# A nanobody against a Microvirga DUF6894 protein

A leucine follows an aspartate and a glutamate in a loop of the target, a DUF6894 domain-containing protein from Microvirga, putting a greasy side chain right beside negative charge. The binder is a nanobody that meets this loop and the neighboring strand and helix surfaces. Every structure and binding effect here is computed, and none is measured.

Target sequence: MPLFFFHIRGVRQELSRDELGLEFPDVQTVYHETFCAARDIAIELTACGRSPRGCTIEVMNAAGELVFELPFSEALDHQIHHLLRRFLQ

Starting nanobody: QVQLQESGGGLVQAGGSLRLSCAASGSISSNNRMGWYRQAPGKEREFVAAITSGGRTLYADSVKGRFTISRDNAKNTVYLQMNSLKPEDTAVYYCAVKENISDYLGYWGQGTQVTVSS

This is the structural model for those sequences.
């Protein structure tokens, strides 16, 4: 299975560097897991009185190439938008 | 909830060996990371070693060649074989399970004391 690395960056600093990586079957699975992780981390940061705005998860492959990045703001906005769609239906 | 149960700490002479174990119970993703951290008096907690469910390992430079991390996925148990122990290895050793895709969030054990006398 392909290997992916998950780095967390703040506005001007690295918050977490992933030197191990994890294996996933495909990018679609990685995106879903990254979305859930970004939501969970953002919730924890907010609970500690810190803003998740400006922070991002960067997903790299084994070749060191960026696969995608997911700003915490996008994960939070997407979750709210999804919930609002279901509520308004 | 994840519960971590550590064992294997103790007092040992410099040059000796110890083997730490940590069993994780509860609801854990099968794709996870387990590891060991340590904290000496008056110092911040520092990384020692980690292993993924896929068997990939990472070691702090200070322990490379002396410590070996391993795991039994069927038991959700991580081990740390500590050889050639030095007085500077004296610390409380903490087991951790990281379920987040990065190792940012996770669960911690209560720690086990390792004391290396000269």
């Amino acid at each position: 299975m392909p290997l992916f690395f998950f780095h967390i960056r703040g506005v001007r600093q690295e918050l977490s560097r992933d030197e191990l990586g994890l294996e996933f079957p495909d990018v679609q699975t990685v995106y879903h897991e990254t979305f859930c992780a970004a939501r969970d981390i953002a919730i924890e940061l907010t609970a500690c009185g810190r803003s998740p705005r400006g922070c991002t998860i960067e997903v790299m492959n084994a070749a060191g190439e960026l696969v995608f990045e997911l700003p915490f703001s996008e994960a939070l906005d997407h979750q709210i938008h999804h919930l609002l769609r279901r509520f308004l239906q | 909830q994840v519960q971590l149960q550590e064992s294997g700490g103790g007092l040992v002479q410099a040059g000796g060996s110890l083997r730490l174990s940590c069993a994780a119970s509860g609801s854990i993703s099968s794709n996870n990371r387990m590891g060991w951290y340590r904290q000496a008096p008056g110092k911040e907690r520092e990384f020692v070693a980690a292993i993924t469910s896929g068997g990939r390992t990472l070691y702090a430079d200070s322990v490379k060649g002396r410590f070996t991390i391993s795991r039994d996925n069927a038991k959700n148990t991580v081990y740390l074989q500590m050889n050639s122990l030095k007085p500077e290895d004296t610390a409380v050793y903490y087991c951790a399970v990281k379920e987040n895709i990065s190792d940012y969030l996770g669960y911690w054990g209560q720690g086990t004391q390792v004391t290396v006398s000269s």

Numbering runs sequentially along each chain and follows no antibody scheme. At the start, the binder's CDR1 and CDR2 lie along the target loop from D18 to E23, while CDR3 reaches target F6, I8, F24 and the helical surface from E33 to E44. Each trial mutates the best design so far and is compared with it.

## I101T and S102A

In CDR3, I101 rests against target F6, F24, E33, T34 and A37, and S102 grazes I8 and I41. What follows from I101T with S102A?

The pair is predicted to be tolerated, with about no change, and is not kept. T101 retains F6, F24 and E33, and A102 meets I8. A smaller branched side chain apparently covers enough of the aromatic patch.

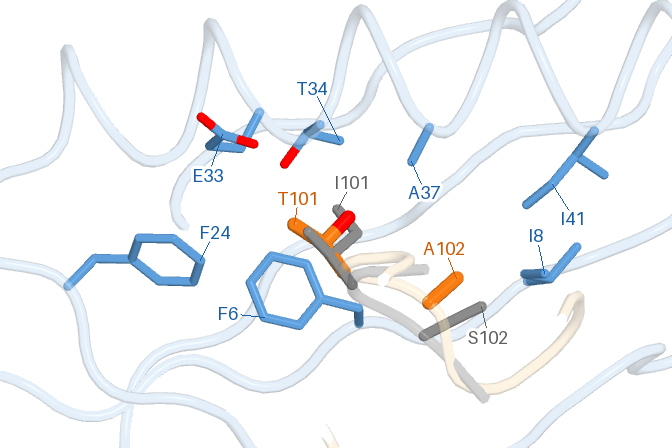
I101T and S102A near target F6, I8 and F24, with old side chains gray, new ones orange and target residues blue. Each close-up shows one of several predicted models, with close polar atoms joined by dashes; some don't hold up in repeat predictions, and the text doesn't count them.

## L58E and I101V

L58 in CDR2 lies against target E19 and L20, and I101 sits on the patch around F6 and F24. How does the design fare with L58E and I101V?

This combination is computed to be favorable and becomes the best design so far. V101 holds target F6, F24 and A37, while E58 has no lasting partner. The pose shifts: binder R33 gives up its salt bridge to D18 for a hydrogen bond to the L20 backbone, and framework Y37 reaches E19. The new seating may explain the gain, though neither mutation can be credited alone.

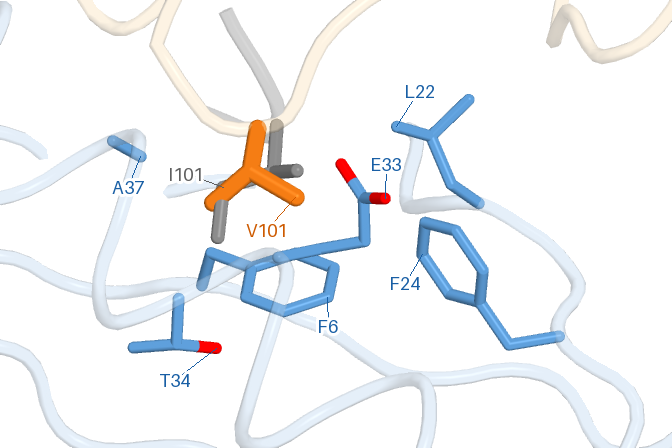
I101V beside target F6, F24 and A37.

## G35T and S102Y

Binder G35 has no regular contact with the target, and S102 now touches target A37. What happens when G35T and S102Y enlarge both?

The prediction is unfavorable, and both are dropped. T35 brushes target L20, Y102 reaches A37 and D40, and binder K98 gains F6. These added contacts do not explain the loss.

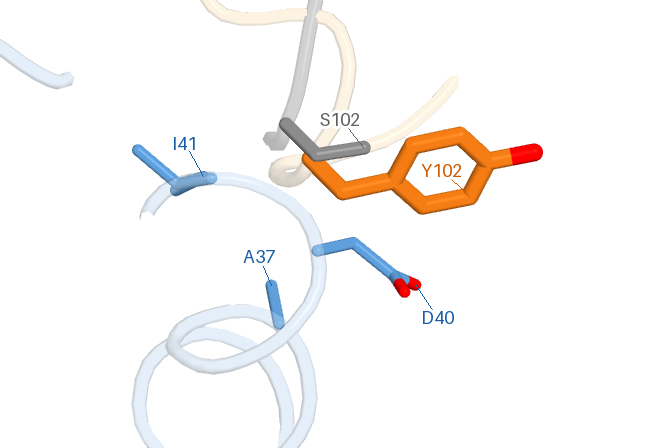
S102Y with target A37, D40 and I41.

## T52N and Y104E

T52 in CDR2 hydrogen-bonds to target E23, and Y104 in CDR3 lies over I8, S16 and I41. What do T52N and Y104E do?

Together they are predicted to be severely damaging and are discarded. The pose moves, N52 bonds to the backbone of target L20 and G21, and E104 only skims the tyrosine's former partners. A carboxylate is probably a poor substitute for a ring between isoleucines.

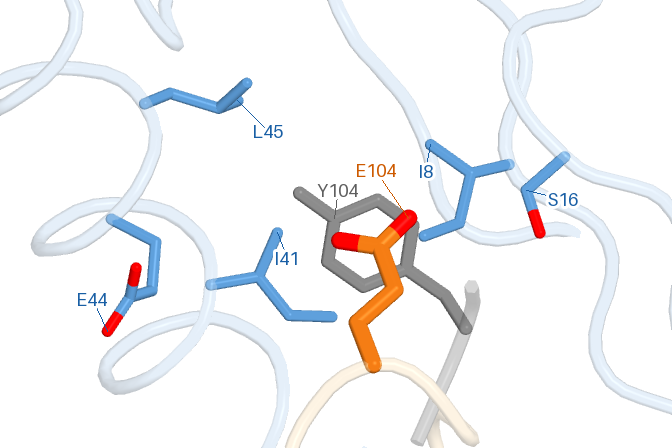
Y104E with target I8, S16 and I41.

## G54S and R56D

In CDR2, G54 lightly touches target E23, and R56 grazes M1, P2, L3 and E23. What is the effect of G54S with R56D?

The pair is predicted to be advantageous and is carried forward. S54 hydrogen-bonds to target E23, a plausible source of the gain. D56 puts a negative charge near that same glutamate, so simple charge matching would not anticipate this result.

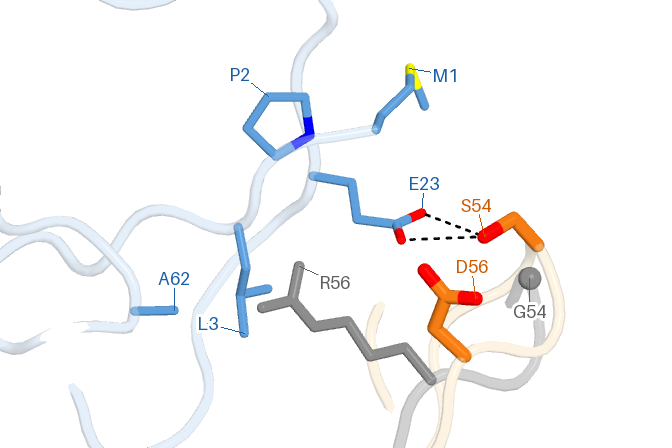
R56D and G54S near target M1, P2, L3 and E23.

## K98Y and N100L

K98 in CDR3 forms a salt bridge with target D18 and runs along L20, G21 and L22, while N100 just reaches L22. How do K98Y and N100L fare?

They are computed to be strongly unfavorable and are not kept. The variant cannot be placed on the target with confidence. Lysine offers a hydrocarbon stem for the leucines and a positive tip for the aspartate, a combination tyrosine presumably cannot replace.

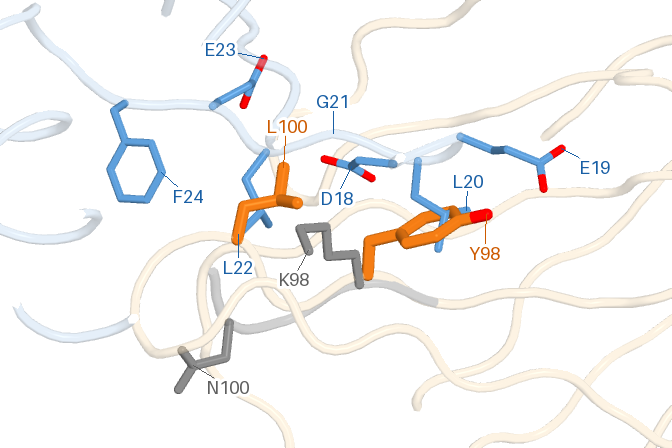
K98Y and N100L, laid onto the earlier design's pose, beside the target loop from D18 to F24.

## R33P and V101A

R33 in CDR1 touches target L3 and G21 and bonds to the L20 backbone, and V101 covers F6, F24 and A37. What comes of R33P with V101A?

Heavy damage is predicted, so neither stays. P33 sits against target L20, G21 and L22 but cannot donate a hydrogen bond, and A101 reaches only F6. Binder R45 also loses its salt bridge to target E19. Weaker holds on both loop and aromatic patch may contribute.

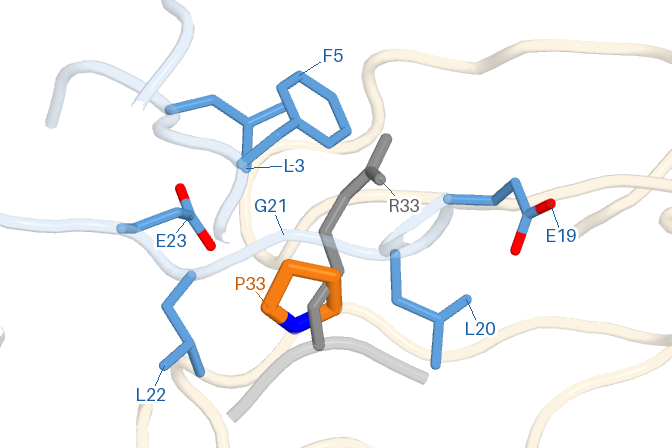
R33P with target L3, L20, G21 and L22.

## D56R and V101I

Binder D56 sits near the like-charged target E23, and V101 meets F6, F24 and A37. What if D56R and V101I restore the starting residues?

The reversal is computed to be unfavorable and is set aside. R56 makes only glancing contacts, E23 among them. I101 adds target E33, while binder A96 loses L20. The longer side chain might disturb the seating, but the contacts give no clear cause.

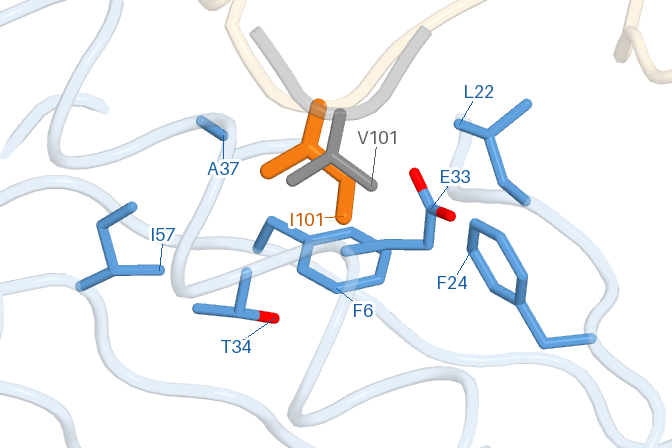
V101I with target F6, F24, E33 and A37.

## V101I and Y104F

Binder V101 lies on target F6, F24 and A37, and Y104 on I8 and I41. What results from adding a carbon with V101I and removing a hydroxyl with Y104F?

These mutations are predicted to be highly damaging and are dropped. In a shifted pose, I101 merely brushes target F6 and I41, and F104 skims D40, I41 and E44. Binder T52 and S54 lose their bonds to E23. Either the extra bulk or the missing hydroxyl could be unseating CDR3.

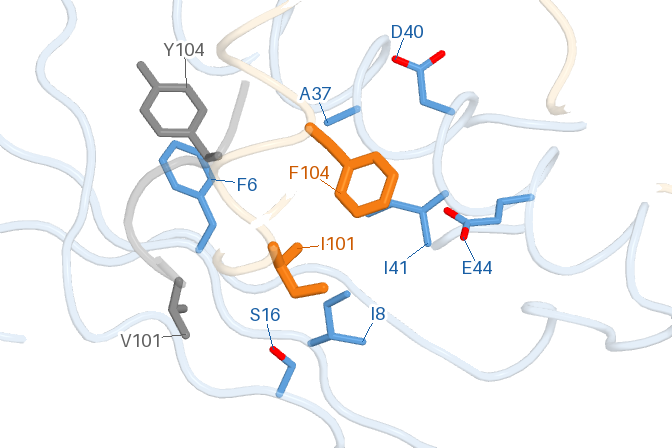
V101I and Y104F near target F6, I8 and I41, with the old binder laid onto the variant's pose.

## S54V and G106K

Binder S54 hydrogen-bonds to target E23, and G106 in CDR3 grazes L20. How does the design respond to S54V and G106K?

The computed effect is very unfavorable, and the pair is discarded. Neither new side chain finds a steady partner. The pose changes, breaking the bonds from binder Y37 and R45 to target E19 and from T52 to E23. Valine cannot bond to E23, and lysine may not fit where glycine does.

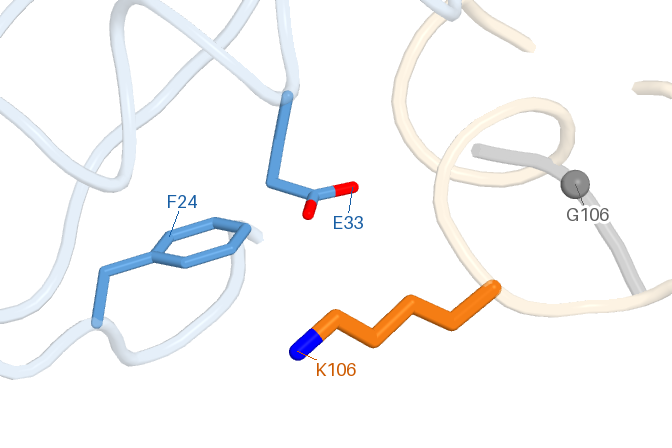
G106K with target F24 and E33, the old binder laid onto the variant's pose.

## K98Y and Y104F

Binder K98 pairs with target D18 and lines the loop, while Y104 covers I8 and I41. What do K98Y and Y104F do together?

Severe damage is predicted, and neither is retained. No reliable pose emerges, as in the earlier trial with K98Y. That repetition points toward the lysine, although Y104F has also appeared in another large predicted loss.

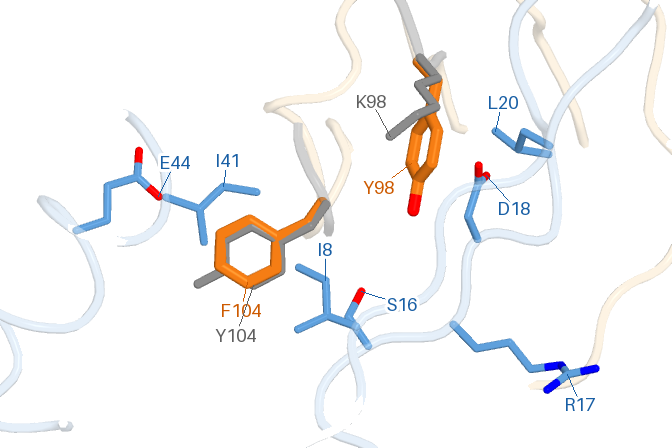
K98Y and Y104F near target I8, D18, L20 and I41.

## T52V and L105V

Binder T52 hydrogen-bonds to target E23, and L105 no longer has a steady contact. What is the result of T52V with L105V?

The pair is computed to be unfavorable and is left behind. V52 still touches target E23 but lacks a hydroxyl, and binder N31 and S54 lose their bonds to that residue too. V105 only brushes S16 and L20. The loss of polar partners for E23 is a likely cause.

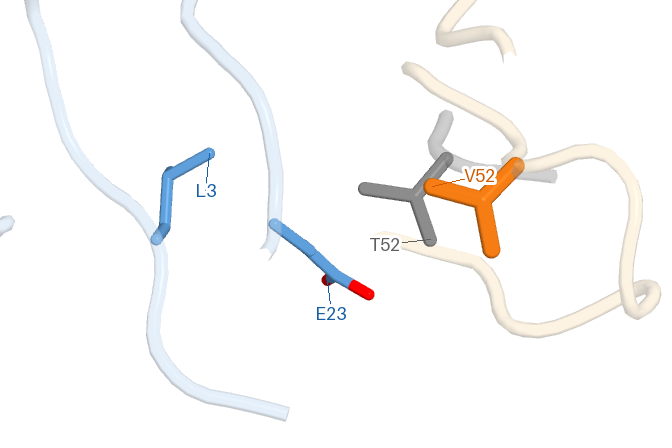
T52V with target L3 and E23.

## T52N and E99I

Binder T52 bonds to target E23, and E99 in CDR3 lightly touches L22. Where do T52N and E99I lead?

This trial is predicted to be advantageous and gives the new best design so far. N52 keeps the bond to target E23, though S54 loses its own, and I99 still only grazes L22. Binder S102 gains target D40, and W108 gains L20. Removing a negative charge near an acidic loop may help. The result also suggests that Y104E drove the earlier loss with T52N, though the background differs.

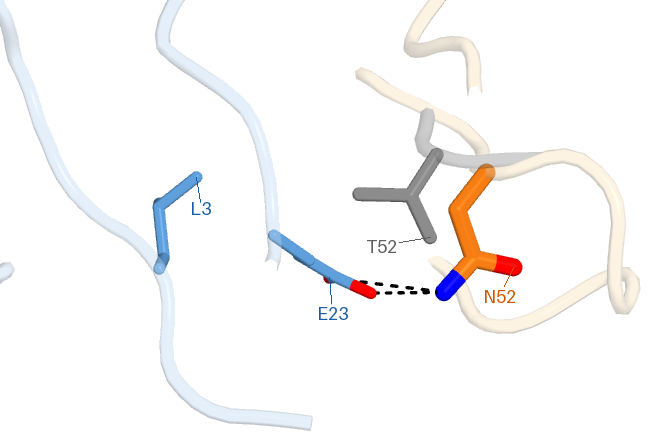
T52N with target L3 and E23.

## N52T and I99G

Binder N52 bonds to target E23, with I99 at the edge of L22. What happens with N52T and I99G?

An unfavorable result is computed, so N52 and I99 stay. T52 bonds to target E23, but G99 has no steady contact, and the contacts of binder S102 with D40 and W108 with L20 disappear. Glycine may loosen CDR3, although its effect is not isolated.

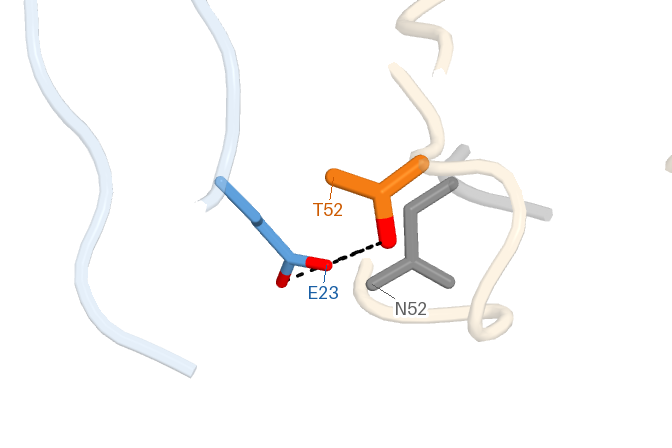
N52T beside target E23.

## N52G and Y104Q

Binder N52 holds target E23, and Y104 spans I8, S16 and I41. How do N52G and Y104Q affect the interface?

They are predicted to be very damaging and are not adopted. G52 has no lasting contact, Q104 retains only target I8, and binder R45 loses its salt bridge to E19. Giving up both a hydrogen-bond donor and a broad ring probably weakens separate parts of the interface.

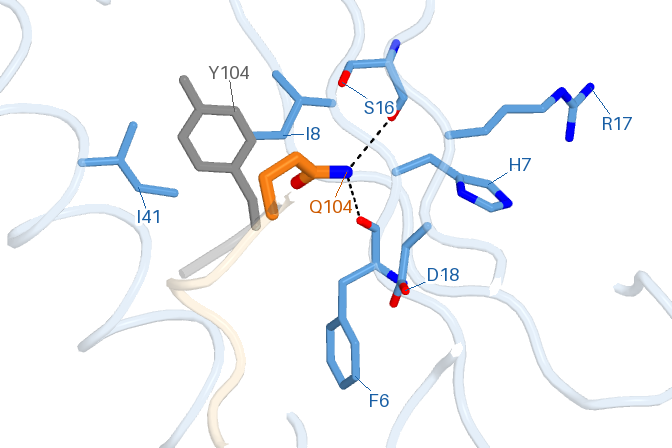
Y104Q with target I8, S16 and I41.

## S102D and Y104S

Binder S102 touches target A37 and D40, near Y104 on I8, S16 and I41. What do S102D and Y104S bring?

The outcome is computed to be strongly unfavorable, and both are dropped. D102 meets target A37 and I41 but sits near the like-charged D40. S104 hydrogen-bonds to S16 and leaves the isoleucines. That bond seems too little to offset repulsion and lost hydrophobic contact.

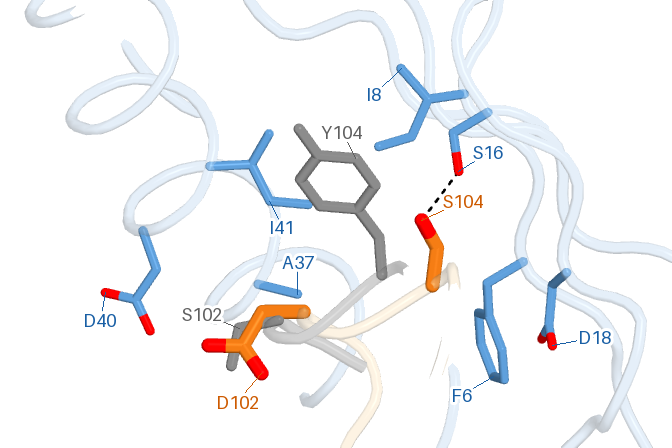
Y104S and S102D near target I8, S16, D40 and I41.

## R33K and V101D

Binder R33 touches target L3 and bonds to the L20 backbone, while V101 sits on F6, F24 and A37. What follows from R33K with V101D?

The pair is predicted to be severely damaging and is discarded. No dependable pose is found. Burying aspartate against phenylalanines is a likely cost, though lysine may also fail to reproduce arginine's hydrogen bonding.

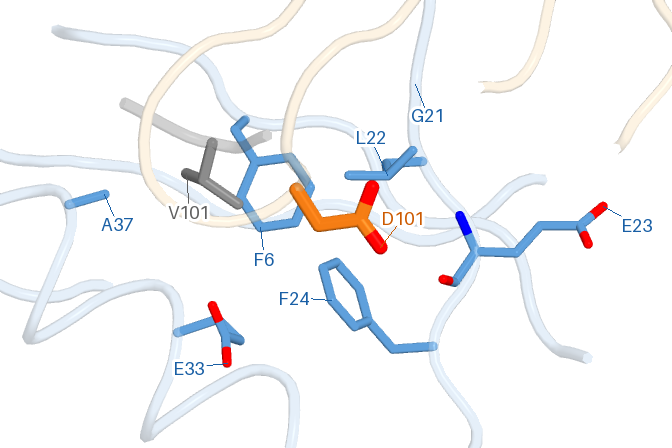
V101D, laid onto the earlier design's pose, near target F6, F24 and A37.

## What this target wants from a binder

The best design overall carries T52N, G54S, R56D, L58E, E99I and I101V. It is predicted to bind far better than the start, with a confidently modelled interface.

Final nanobody: QVQLQESGGGLVQAGGSLRLSCAASGSISSNNRMGWYRQAPGKEREFVAAINSSGDTEYADSVKGRFTISRDNAKNTVYLQMNSLKPEDTAVYYCAVKINVSDYLGYWGQGTQVTVSS

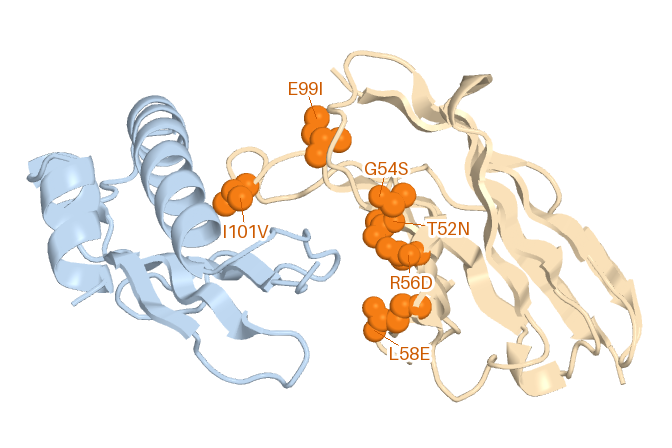
The final complex, with the target pale blue, the binder pale orange and side chains that differ from the start as orange spheres.

Because mutations came in pairs, preferences at single positions are inferences. Along the target's acidic loop, the predictions favor lysine at binder 98 for D18, arginine at 33 for the L20 backbone, and a small polar donor such as asparagine at 52 for E23. Binder N31 bonds to the E23 backbone, framework Y37 and R45 hold E19, and Y37, A96, K98 and W108 surround L20.

On the hydrophobic surface, the predictions favor a compact branched residue at binder 101, with valine in the best design, against target F6, F24 and A37. They also favor tyrosine at 104 over I8 and I41, and a small neutral residue at 102. They argue against acids at 101, 102 or 104, tyrosine in place of K98, and removing the donor at 52. Every variant that replaces Y104, even with phenylalanine, is predicted to fare far worse.